Substitutions in a minibinder against a bacterial 2OG-Fe(II) oxygenase

The surface this binder covers consists mostly of β-strands and their adjoining loops, on a bacterial 2OG-Fe(II) oxygenase. The 69-residue minibinder meets it with three strands, a helix and connecting loops. Every structure and binding effect described here is a computed prediction, not a measurement.

Target sequence: MGAGGTPPVAGMTPVGLNERLRFYRYDRGHYFAPHHDGSFRRNRYEFSLYTVLIYLNEGFEGGSTDLLNDDDSVLYRLVPETGMAFLFRHELLHTGAEVLSGSKYVLRSDVMYRLPIAL

Starting binder sequence: MSEEKLTIFLELDEDTGIIIKLKIKPDEPVAIVKFDIVKNGKVVNPNTLLERLKELAEYFEEEEEEEEE

Each step alters the incumbent, the best design so far, beginning with the starting binder. Substituted residues always belong to the binder.

Step 1 changes Pro29 to Ser and Glu61 to Leu, both in loops. Pro29 shares a backbone hydrogen bond with target Arg89, while Glu61 grazes target Arg25. In which direction does predicted affinity shift?

Result: Neither; affinity is likely about unchanged. Ser29 keeps the backbone bond, which apparently does not require proline, and Leu61 rests against target Arg25. Binder Glu58 gains a salt bridge to that arginine, but binder Leu50 loses contacts, so gains and losses may cancel.

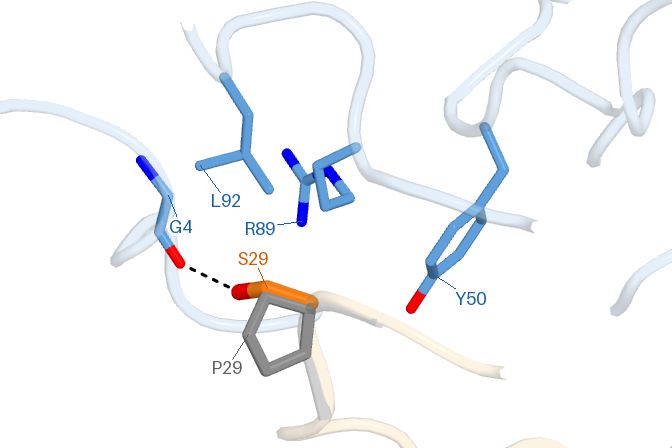
Pro29 to Ser near target Tyr50, Arg89 and Leu92, with the old side chain gray, the new one orange and target residues blue. Dashes in these pictures mark polar contacts in a single prediction; a bond that most other predictions lack is treated as absent in the text.

Step 2 changes Leu6 to Ile and Glu28 to Tyr. Leu6, in the first strand, lies against target Pro14; the backbone of loop residue Glu28 hydrogen-bonds to target Tyr50. Should we expect binding to change?

Result: No, predicted binding stays essentially intact. Both contacts persist, plausibly because isoleucine is similarly hydrophobic and the hydrogen bond needs only backbone.

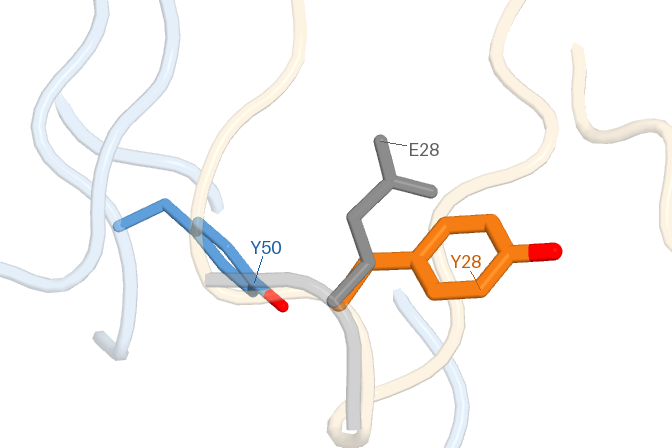
Glu28 to Tyr beside target Tyr50.

Step 3 changes Val33 to Asn in the third strand, where valine pairs through its backbone with target Ala85. Is the variant predicted to bind more tightly or more loosely than the incumbent?

Result: Far more loosely, and it cannot be placed reliably on the target. With no contacts to inspect, one can only infer that polar asparagine, a poor strand former, unsettles the pairing.

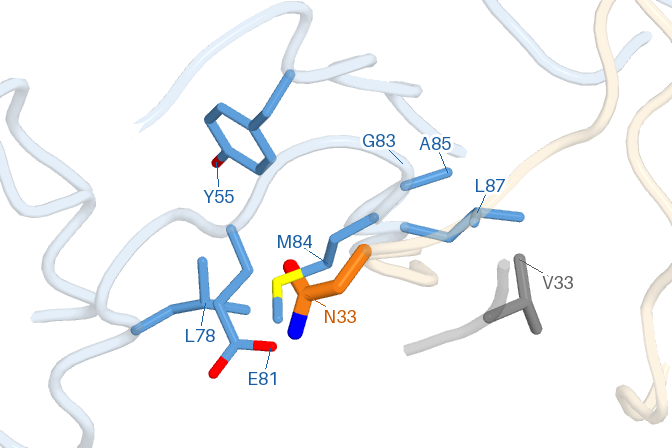
Val33 to Asn, overlaid on the earlier design's pose, near target Met84, Ala85 and Leu87.

Step 4 changes Leu12 to Tyr and Glu28 to Phe. Leu12, in the first strand, touches target Leu21, and Glu28 makes its backbone bond to target Tyr50. Does predicted affinity remain intact?

Result: No, it drops sharply, and no trustworthy bound arrangement emerges. Position 28 has already accepted an aromatic ring, so suspicion falls on the bulkier Tyr12, but neither substitution is tested alone.

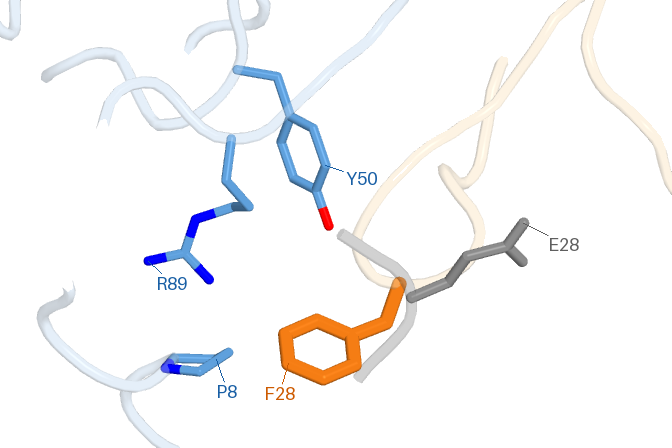
Glu28 to Phe with target Pro8, Tyr50 and Arg89.

Step 5 changes Phe35 to Met and Leu50 to Phe. Phe35, in the third strand, nestles among target Ile54, Tyr55, Gly83, Met84 and Ala85, and bonds to the Gly83 backbone. Leu50, in the helix, touches target Phe23, Leu56, Asn57 and Tyr105. How does modelled engagement change?

Result: It weakens, and the binder shifts. Met35 keeps the backbone bond but leaves target Tyr55, Met84 and Ala85; Phe50 leaves target Phe23 and Tyr105. Either poorer fit could be responsible.

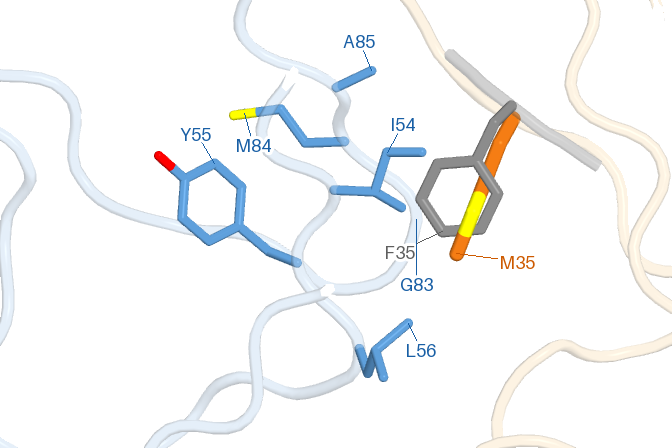
Phe35 to Met among target Ile54, Tyr55, Gly83, Met84 and Ala85.

Step 6 changes only Phe35 to Leu, replacing the ring in that same pocket. Is this variant expected to bind less or more avidly than the incumbent?

Result: Less avidly, by prediction. The binder shifts, and Leu35 keeps the backbone bond but packs only against target Ile54 and Ala85. Hydrophobicity alone seems insufficient; the pocket probably needs the ring's breadth.

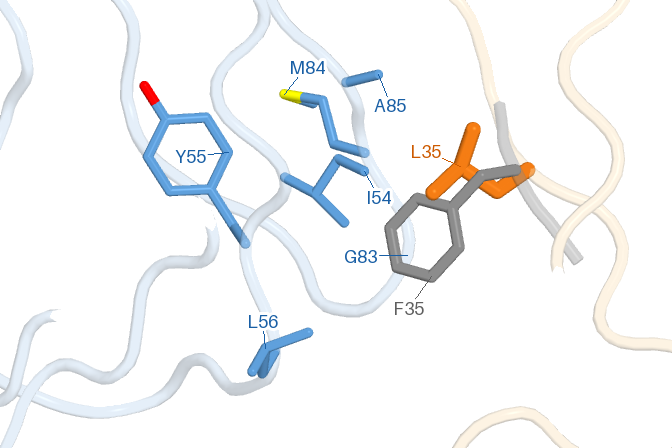
Phe35 to Leu among target Ile54, Tyr55, Gly83, Met84 and Ala85.

Step 7 changes Lys54 to Val in the helix, where lysine leans on target Tyr105. Which way does predicted affinity move?

Result: Neither way appreciably. The binder repositions, yet Val54 still touches target Tyr105, suggesting that this contact needs hydrocarbon more than charge.

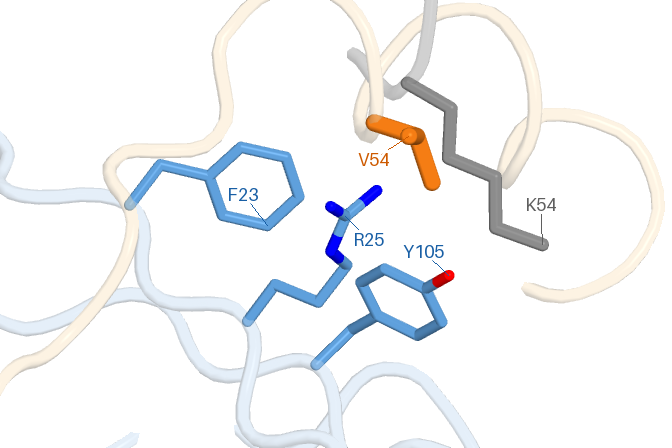
Lys54 to Val near target Phe23, Arg25 and Tyr105.

Step 8 changes Leu50 to Thr, shortening the helix side chain that reaches target Phe23, Leu56, Asn57 and Tyr105. Should we expect binding to hold or change?

Result: It roughly holds in the model. Thr50 retains only target Asn57, while binder Glu4 and Leu6 gain contacts along target Pro14 to Gly16. Either those gains compensate or Leu50 contributes less than its reach suggests.

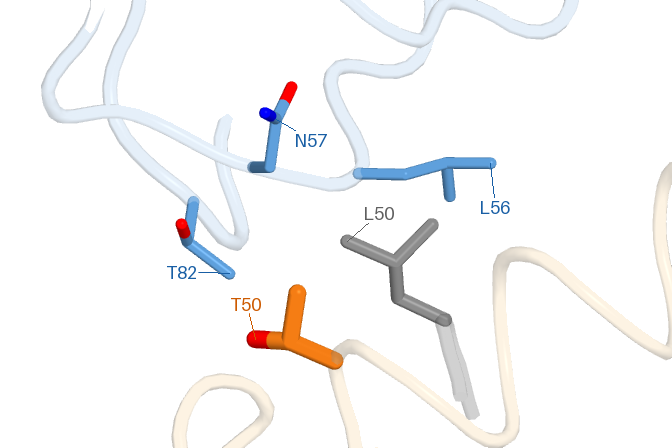
Leu50 to Thr near target Leu56, Asn57 and Thr82, with the old binder overlaid on the new pose.

Step 9 changes Pro29 to Asn and Val30 to Ile. Pro29 makes its backbone bond with target Arg89, and Val30, in the third strand, touches target Phe86. Is the predicted binding tighter or looser?

Result: Tighter, and this variant becomes the incumbent. Asn29 keeps the bond and also lies against target Arg89, while Ile30 reaches both target Phe86 and Phe88. Isoleucine's extra carbon plausibly fills space beside these rings, though the credit cannot be divided.

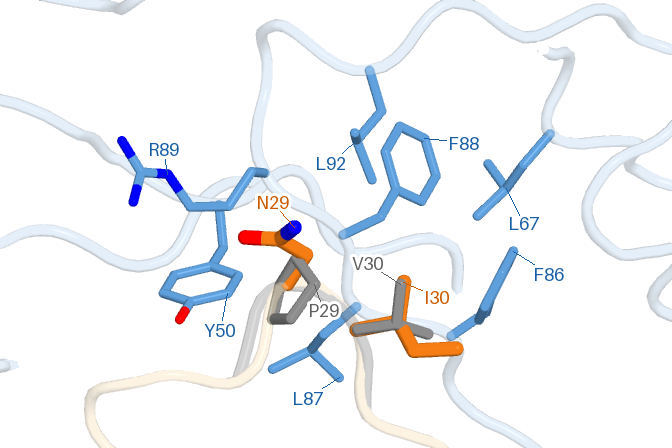
Val30 to Ile and Pro29 to Asn near target Phe86, Phe88, Arg89 and Leu92.

Step 10 changes Glu4 to Gln and Lys34 to Arg. Glu4, in the first strand, rests on target Pro14; Lys34, in the third, only brushes target Gly83. Does predicted affinity stay as it is?

Result: No, it increases, and both substitutions are carried forward. Gln4 adds hydrogen bonds to target Tyr113 and the target Met12 backbone. Arg34 forms a salt bridge with target Glu81 and bonds to the backbone of target Thr82 and Gly83. Glutamine can donate hydrogen bonds that glutamate cannot, and arginine offers more donors than lysine, so either or both may help.

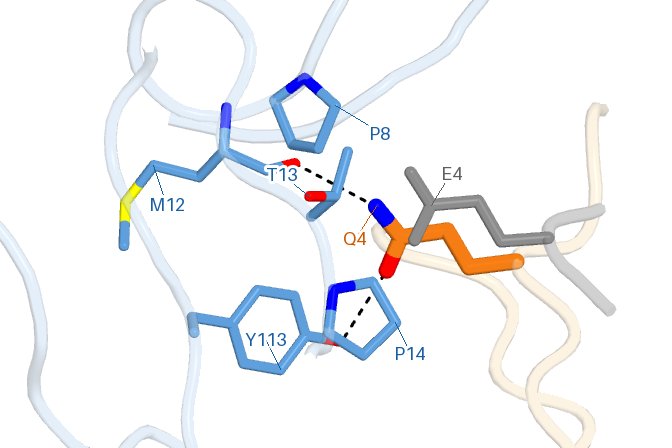
Glu4 to Gln near target Met12, Pro14 and Tyr113.

Step 11 changes Val33 to Met and Glu67 to Ile. Val33 pairs with target Ala85, and Glu67, in the tail, skims target His30. What happens to modelled engagement?

Result: It is about unchanged. Met33 preserves the pairing and touches target Leu87, which binder Leu22 gives up; Ile67 finds no lasting partner. Given the asparagine result, position 33 seems to need a nonpolar side chain compatible with a strand.

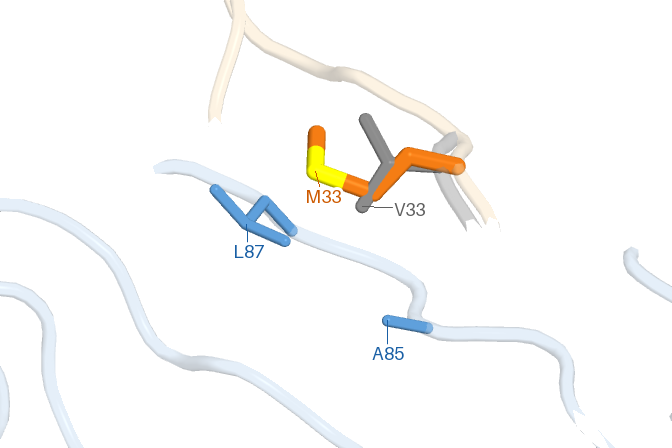
Val33 to Met beside target Ala85 and Leu87.

Step 12 changes Asn47 to Lys, at a helix position with no persistent target contact. Is the variant expected to bind less or more avidly?

Result: About equally avidly, by prediction. Lys47 also stays clear of the target, which probably explains the indifference.

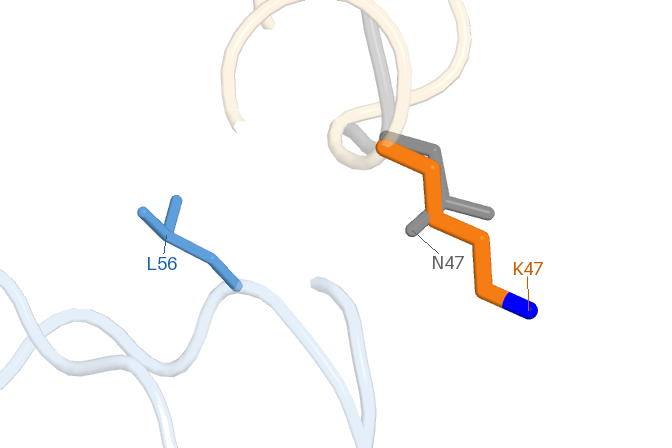
Asn47 to Lys, shown with target Leu56.

Step 13 changes Glu28 to Ile and Glu67 to Ser. Glu28 bonds through its backbone to target Tyr50, and Glu67 skims target His30. In which direction does predicted affinity go?

Result: Steeply downward. Ile28 keeps the bond and even adds contact with target Tyr50, while Ser67 grazes target Tyr31. Elsewhere, binder Gln4 loses its bond to target Tyr113, and binder Leu6 and Leu22 lose packing. These changes do not clearly explain so large a drop or identify which substitution causes it.

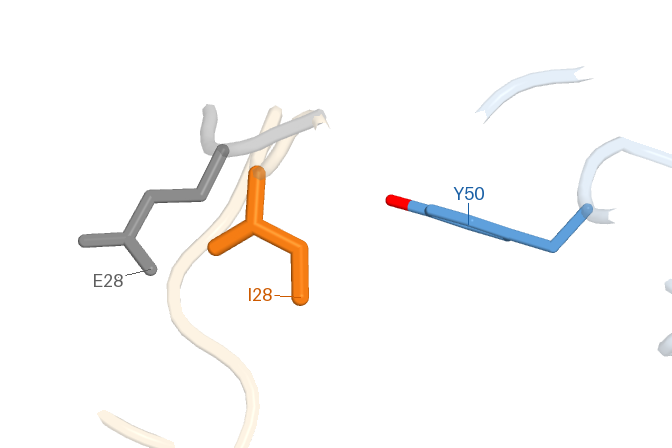
Glu28 to Ile beside target Tyr50.

Step 14 changes Glu64 to Gln in the tail, where glutamate makes glancing contact with target Tyr24. Should we expect binding to change?

Result: No, predicted binding stays much the same. Gln64 lies against target Arg25 and hydrogen-bonds to its backbone, but contacts from a presumably mobile tail may be worth little.

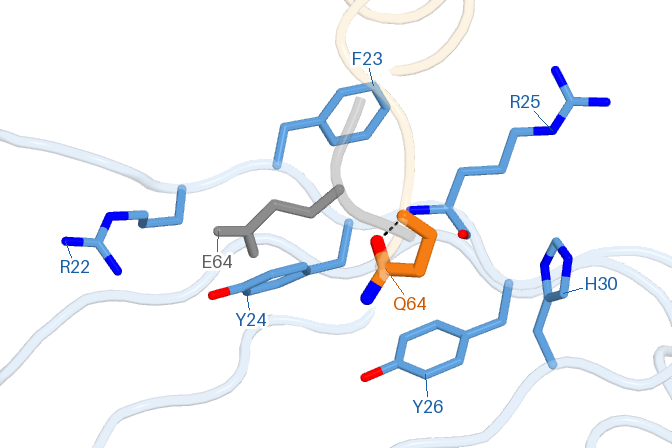
Glu64 to Gln near target Tyr24, Arg25 and His30.

Step 15 changes Ile8 to Phe in the first strand, where isoleucine covers target Gly16 and Leu17. Is the variant a tighter or looser binder in the model?

Result: Looser. Phe8 keeps those contacts and reaches target Val111, but binder Gln4 loses its hydrogen bonds and binder Leu6 leaves target Val15. The ring may wedge the strand out of its preferred position.

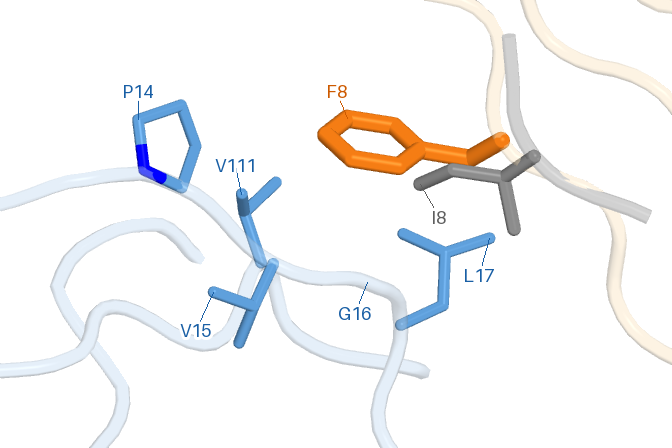
Ile8 to Phe near target Gly16, Leu17 and Val111.

Step 16 changes Leu10 to Gly and Phe35 to Ile. Leu10, in the first strand, touches target Leu21; Phe35 now contacts target Ile54, Tyr55, Leu56, Gly83 and Met84. Is predicted affinity preserved?

Result: No, it drops. Gly10 only brushes target Leu17, Ile35 retains just target Ile54 and Gly83, and binder Gln4 loses its hydrogen bonds. Losing the ring fits the earlier results, but glycine may also loosen the first strand.

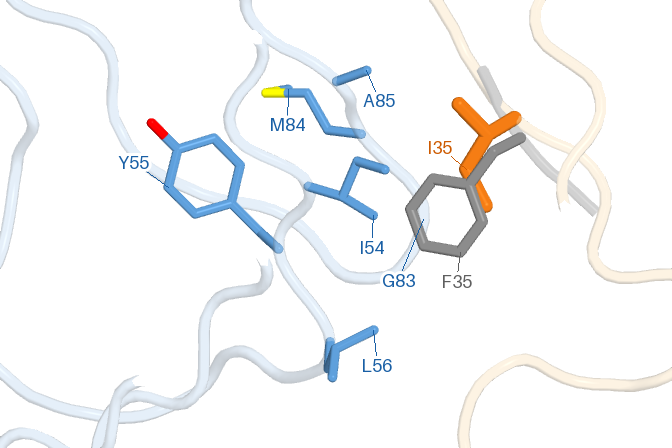
Phe35 to Ile among target Ile54, Tyr55, Leu56, Gly83 and Met84.

Step 17 changes Ile8 to Thr, again at the position over target Gly16 and Leu17. How does modelled engagement respond?

Result: It strengthens, and the variant becomes the incumbent. Thr8 touches only target Leu17, while binder Ala31 gains contact with target Leu87. The contacts do not settle why, but given the phenylalanine result, a smaller side chain that still favors a strand may seat the binder better.

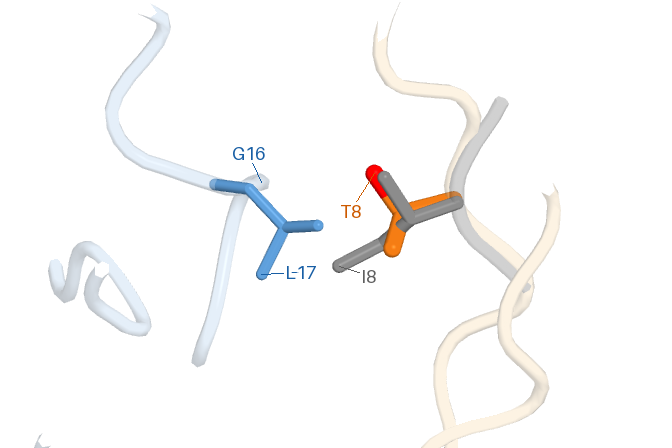
Ile8 to Thr beside target Gly16 and Leu17.

The best design overall carries Glu4 to Gln, Ile8 to Thr, Pro29 to Asn, Val30 to Ile and Lys34 to Arg. It is predicted to bind far better than the starting design, with a confidently modelled interface.

Final binder sequence: MSEQKLTTFLELDEDTGIIIKLKIKPDENIAIVRFDIVKNGKVVNPNTLLERLKELAEYFEEEEEEEEE

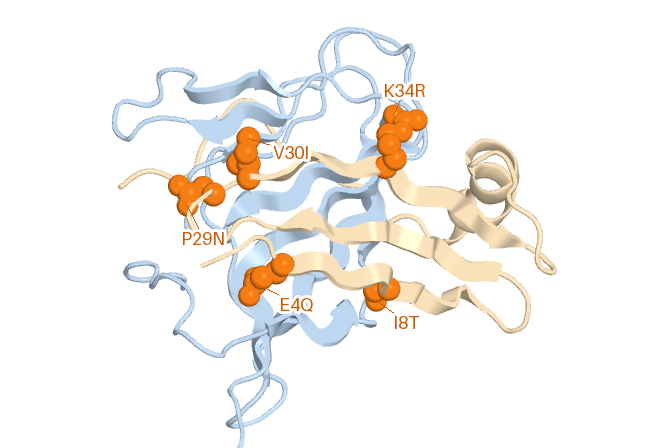
The final complex, with the target pale blue, the binder pale orange and side chains that differ from the start as orange spheres.

The predictions favor a binder whose residues 29 to 35 pair, backbone to backbone, with target Gly83 to Arg89. Along this stretch they favor isoleucines at 30 and 32 against the hydrophobic patch around target Phe86, valine or methionine at 33, and phenylalanine at 35 beside target Ile54 and Tyr55. Asn29 against target Arg89, Arg34 toward target Glu81 and Gln4 toward target Met12 and Tyr113 supply favored polar side chains, although these, like Ile30, succeed only as members of pairs. Position 8 does best with a small threonine over target Leu17.

The predictions disfavor asparagine at 33, an aliphatic replacement for Phe35 and a bulky ring at 8. Tyr12, Gly10, Phe50, Ser67 and Phe or Ile at 28 warrant caution, though none is tested alone. Binder positions 47, 54 and 64 tolerate the substitutions tried, and extra contacts do not by themselves mean better predicted binding.